# Shaping a minibinder against a Methylosinus DUF3806 protein

The target is a DUF3806 domain-containing protein from Methylosinus, possibly one domain of it: MALSESIRELNADENSFFDFWRAQLRQMLPEQERSIIDSTTGKLTVIQLVLEHATAEEHELLQGLGVLFGDALADELGLRWVVTTDHFGTAPVVIRPGTSLKIGAFSMIEKRVVNGDVPIEVGVLFEAIRDQANQLLLSKEAALWPSV

The starting design is a 94-residue minibinder: SAIEELSRHIEELREAIESKERRRERLERELEEVRARGEDDFLTRMRIESLEVRIEVTEPAIKAYRSLLRDAEEYLRELEASGGSGGERRWAYI

The binder's helix 1 lies beside target H87, G89, T90 and E60. Helix 2 crosses the target's aromatic F17, F20 and W21 and reaches target L3. A loop then leads to a short terminal strand that pairs with the target's backbone from S100 to G104.

Every structure and binding effect here is computed, not measured. Each mutant is made from, and compared with, the best design so far, called the working design.

## Helix 1, the loop and the strand

Problem: Binder H9 rests on target G89 and hydrogen-bonds to the backbone of T90, while binder R90 grazes target S100 and W145. Do H9L and R90W damage the interface?

Solution: Yes, predicted binding suffers, and no reliable pose emerges. Leucine cannot make histidine's side-chain hydrogen bond, and tryptophan may crowd the loop, but either edit could be responsible.

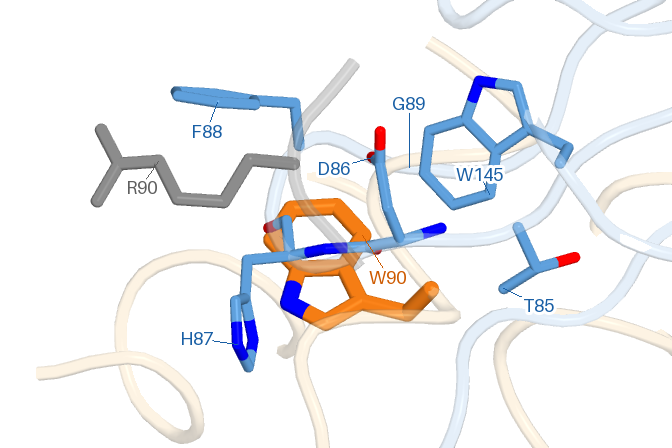
R90W near target D86, H87 and W145, with the mutant laid onto the earlier pose; close-ups show old side chains gray, new ones orange and target residues blue. Here and below, any dashes link polar atoms that lie close in one sampled model; a bond that most other predictions lack is treated as absent in the text.

Problem: Binder Y93 lies against target K102 and G104. After Y93E, does binding go down?

Solution: No, predicted binding rises sharply, and this becomes the working design. E93 stays against target K102, and binder H9, L68 and W91 pick up target F88, V83 and T84, respectively. Attraction to the lysine probably outweighs repulsion from nearby target D86.

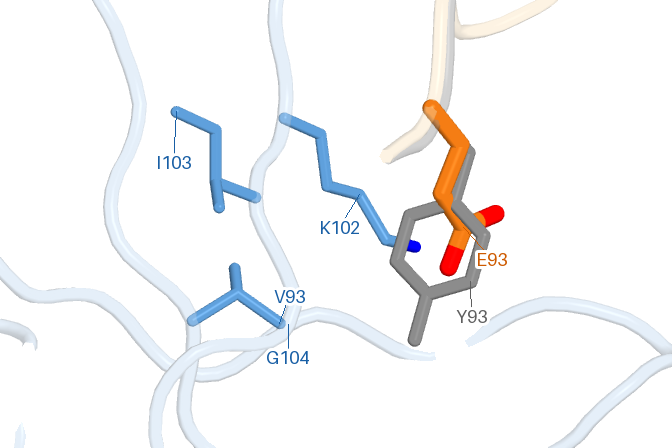
Y93E beside target K102, I103 and G104.

Problem: Binder A92 touches target L136 and pairs with the backbone of S100 and K102; binder E93 rests on that lysine. Would A92L with E93M compromise the hold?

Solution: Yes, the modelled hold weakens greatly. The backbone bonds survive, but L92 loses target L136 and the pose shifts, moving helix 1 from target H87 and F88 toward Q132 and L136. Added bulk or lost charge could be the cause.

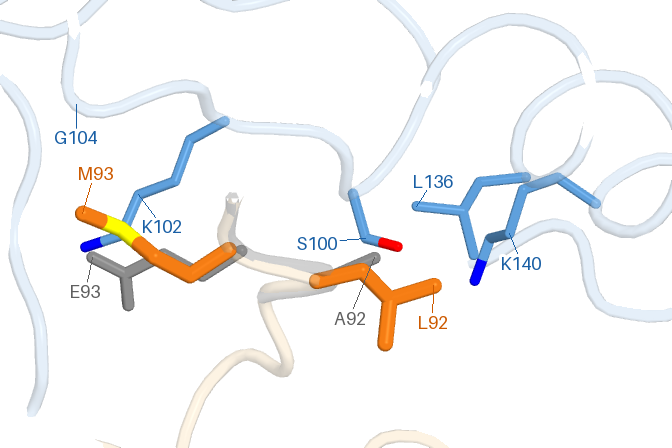
A92L and E93M near target S100, K102 and L136.

Problem: Binder E93 sits against target K102, close to D86. After E93M alone, does the binder bind more or less avidly?

Solution: Much less avidly, the prediction says, so A92L is not needed for a large loss. M93 still touches target K102, but binder Y75, L79 and G87 let go of target L3. Both methionine and tyrosine trail glutamate here, suggesting that the negative charge matters.

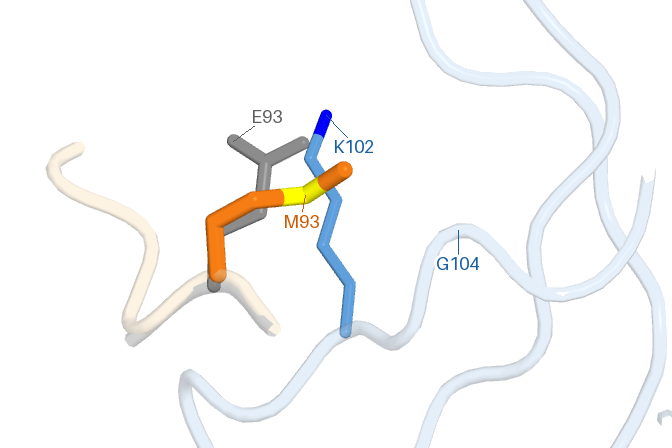
E93M beside target K102 and G104.

## Helix 2 and the binder's tail

Problem: Binder Y75 nestles against target L3, T85 and D86. Does Y75D harm the interface?

Solution: Yes, predicted binding suffers badly, with no dependable pose. Aspartate is probably too short and polar to cover the leucine, and it may repel target D86.

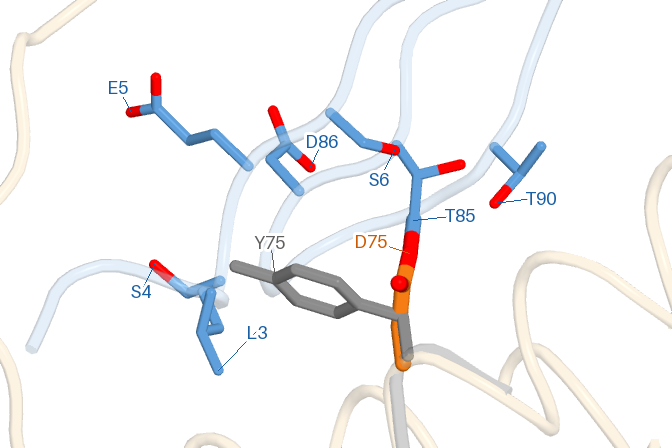
Y75D among target L3, T85 and D86.

Problem: The ring of binder Y75 spans those same target residues. Does binding fall with Y75E?

Solution: Yes, computed binding falls steeply. E75 keeps only target T85; binder L79 and G87 lose target L3, and binder H9 loses target F88. Even a longer acid seems a poor substitute for a broad aromatic surface.

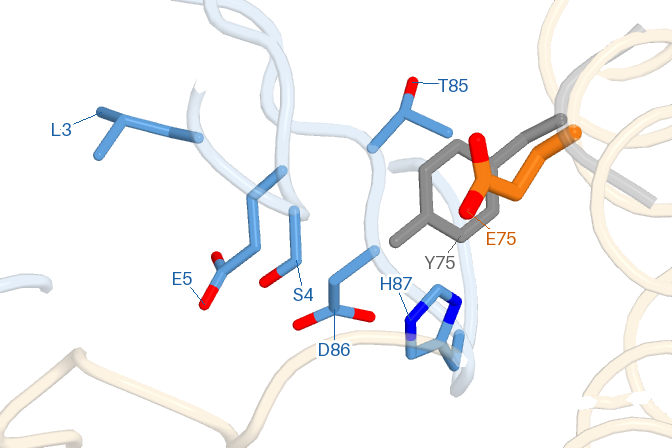
Y75E near target L3, T85 and D86.

Problem: Binder E78 touches target L3. Binder I94 fits among target L101, I103, I129, Q132, A133 and L136, with backbone bonds to K102 and G104. Would E78Y with I94V loosen the hold?

Solution: Yes, the predicted loss is large, and the pose becomes uncertain. Valine may underfill this mostly hydrophobic pocket, though the new tyrosine could also contribute.

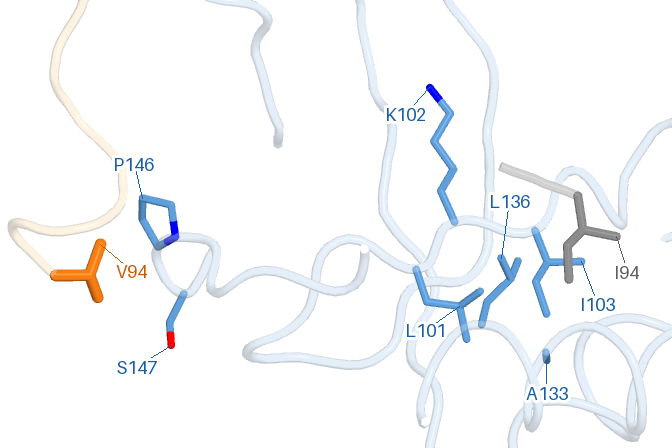
I94V near target L101, I103 and L136, with the mutant laid onto the earlier pose.

Problem: Binder K63 leans on target D13. Does K63R make binding more or less avid?

Solution: Less avid, by prediction. R63 keeps the contact and adds a salt bridge to target D13, so the contacts do not explain the loss. An extra charge pair is no guarantee of improvement.

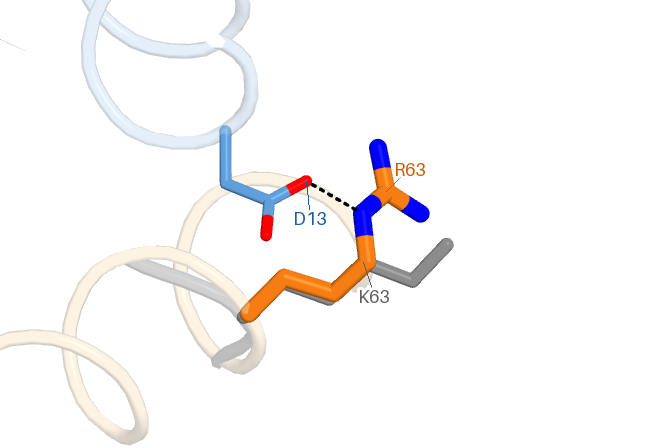
K63R beside target D13.

Problem: In the binder's loop, G86 brushes target L3 and R89 rests on target W145. Do G86F and R89M damage the interface?

Solution: Yes, modelled binding suffers. F86 reaches target H87, M89 trades target W145 for E5 and D86, and binder V53 gains target Q24. Losing glycine's flexibility or arginine's charge might outweigh these additions.

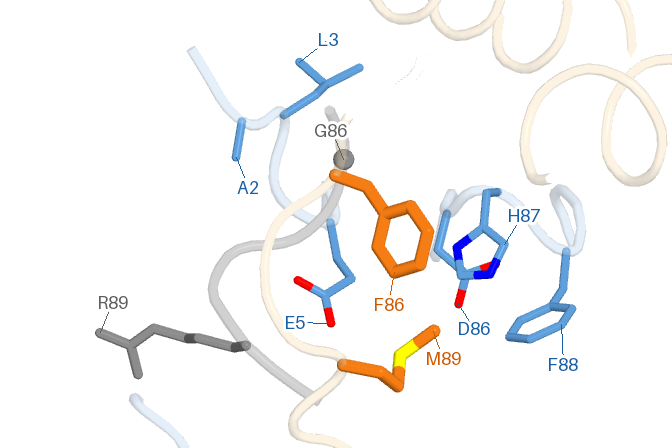
G86F and R89M near target E5, D86 and H87, with the old binder laid onto the new pose.

Problem: Binder R90 only skims target E5, S100 and W145. After R90A, does binding drop?

Solution: No, predicted binding stays about level, and the working design keeps R90. A90 grazes target S100 and P146, while binder H9 swaps target F88 for T90. The arginine side chain apparently contributes little.

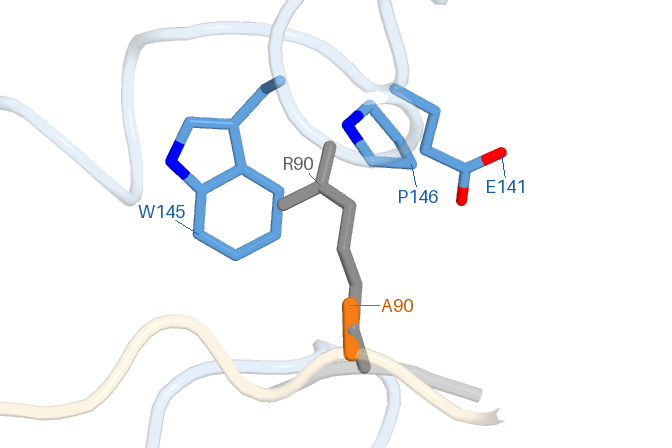
R90A near target E141, W145 and P146.

## The aromatic patch and its surroundings

Problem: Binder V57 sits against target F17, F20, W21 and E60. Would V57L compromise the hold?

Solution: Yes, the expected hold is far weaker. L57 keeps target F20 and W21 but loses F17 and E60, the latter now touched by binder A61. The patch seems to fit compact valine better than longer leucine.

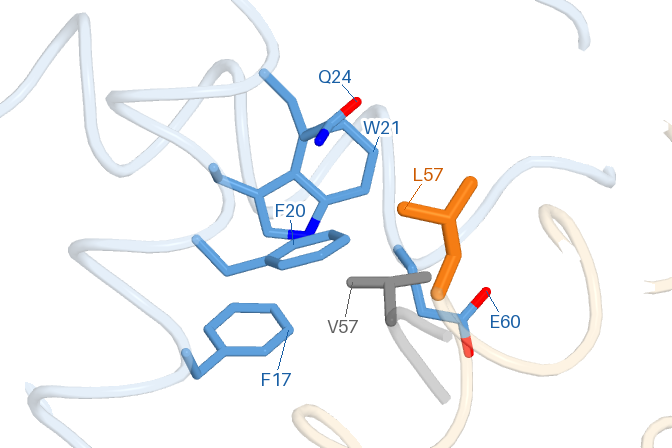
V57L against target F17, F20 and W21.

Problem: Binder E56 lies on target F20, and binder Y75 on target L3, T85 and D86. With E56W and Y75R, is binding more or less avid?

Solution: Far less avid, in the model. W56 still touches only target F20, and R75 only target T85, although binder E88 gains a hydrogen bond to target H87. Losing the tyrosine ring again is a plausible cause, but E56W may share the blame.

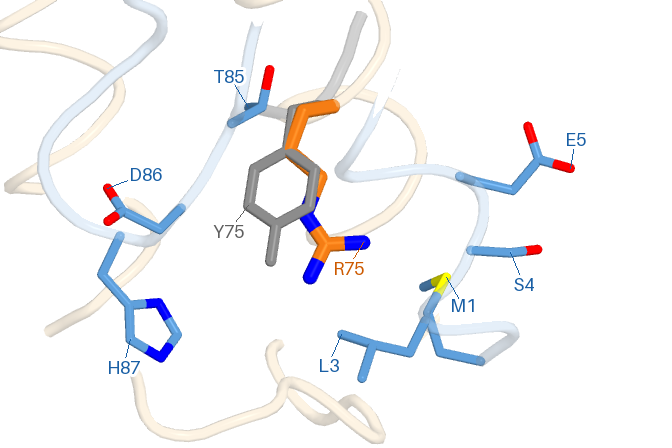
Y75R near target L3, T85 and D86.

Problem: Binder Y65 hydrogen-bonds to target Q63 and touches F106; binder R89 lies on target W145. Do Y65K and R89K hurt the interface?

Solution: No, predicted binding roughly holds, though the edits are not kept. K65 has no lasting target contact, and K89 just brushes target E5. Binder V53 gains target Q24, while binder H9 loses target F88. Neither original side chain looks essential, unless the changes offset each other.

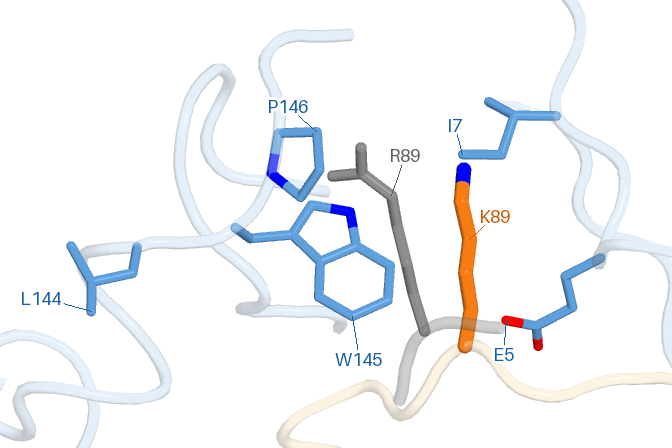
R89K near target E5 and W145.

## The strand pockets and the helices

Problem: Binder R23 touches target H59 and forms a salt bridge with E60; binder I94 fills the pocket beside target L101 and I103. After R23E and I94L, does binding go down?

Solution: Yes, computed binding drops heavily, leaving no trustworthy pose. E23 would face a like charge in target E60, and leucine's different branching may misfit the pocket. The two effects cannot be separated.

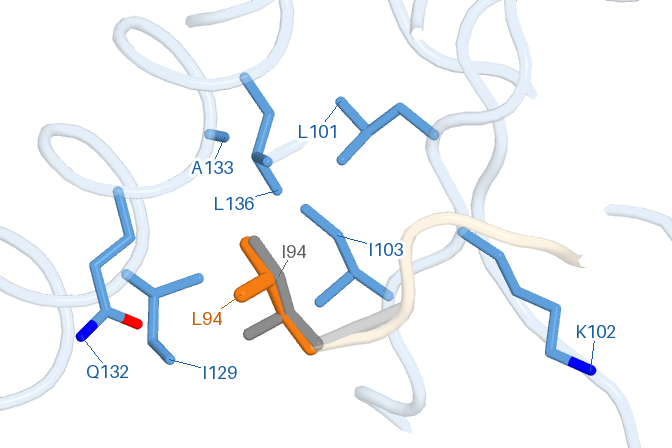
I94L among target L101, I103, I129 and L136.

Problem: Binder L79 touches target L3. Binder W91 hydrogen-bonds to target E5 and contacts I7, T84, I95, S100, L101, K102 and W145. Would L79P with W91I weaken the hold?

Solution: Yes, the predicted hold is much weaker, and no convincing pose appears. Proline may disrupt the end of helix 2, while isoleucine has neither tryptophan's broad ring nor its side-chain hydrogen-bond donor. Either could be enough.

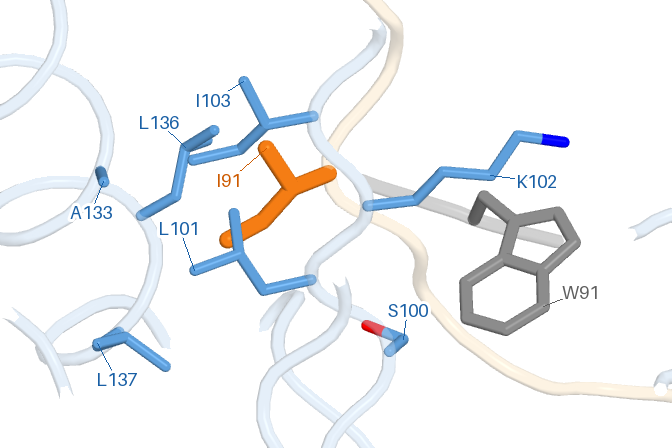
W91I near target S100, L101 and K102, with the mutant laid onto the earlier pose.

Problem: Binder P60 touches target S16 and F17; binder Y65 meets target F106 and hydrogen-bonds to Q63. After P60K and Y65F, does the binder bind more or less avidly?

Solution: More avidly, the prediction says, and both edits enter the working design. K60 hydrogen-bonds to target S16 and lies across F17 and F20. F65 gives up the hydrogen bond but stays against target Q63 and F106, and binder V57 loses target E60. Lysine's long chain may cover the rings while proline's removal steadies the helix, but neither edit is tested alone.

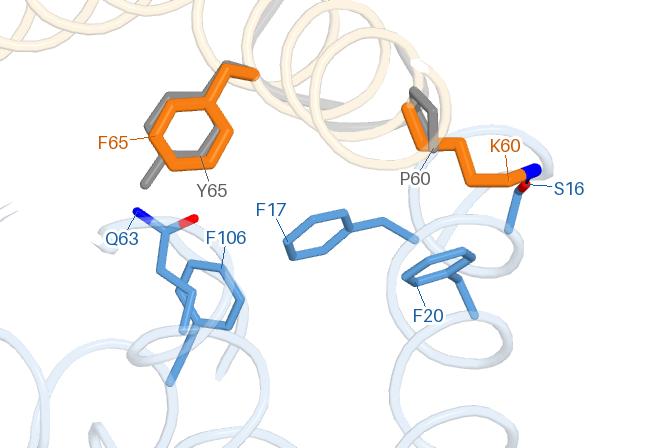
P60K and Y65F with target S16, F17, F20, Q63 and F106.

## What this target wants

The best design overall carries Y93E, P60K and Y65F. Its predicted binding is far better than the start's, and its confidently modelled interface includes a salt bridge from binder E93 to target K102.

Final design: SAIEELSRHIEELREAIESKERRRERLERELEEVRARGEDDFLTRMRIESLEVRIEVTEKAIKAFRSLLRDAEEYLRELEASGGSGGERRWAEI

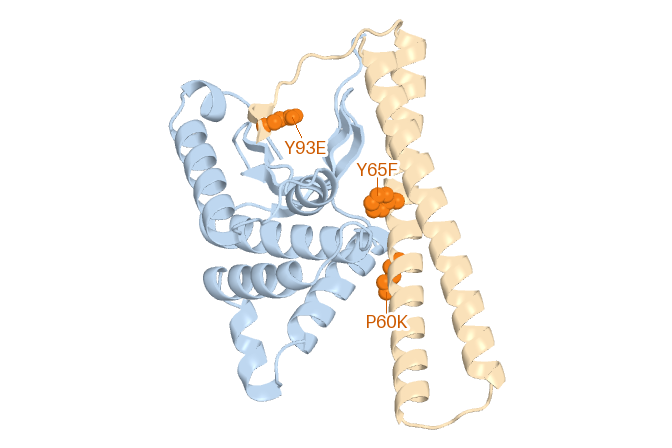
The final complex, with the target pale blue, the binder pale orange and side chains that differ from the start as orange spheres.

The predictions favor a terminal strand paired with target S100 to G104, with glutamate at binder position 93 to meet target K102. On helix 2, they favor compact V57 on the aromatic patch, the Y75 ring against target L3, lysine over arginine at 63, and K60 together with F65.

They also support keeping binder W91 and I94 in their hydrophobic pockets, small A92 between them, H9 by target T90 and positive R23 by target E60, although these are only changed alongside other edits. Binder R90 tolerates alanine, and Y65 and R89 tolerate lysine as a pair.

The changes to avoid, by these predictions, are methionine or tyrosine at binder position 93, a charged replacement for the ring at 75, and leucine at 57.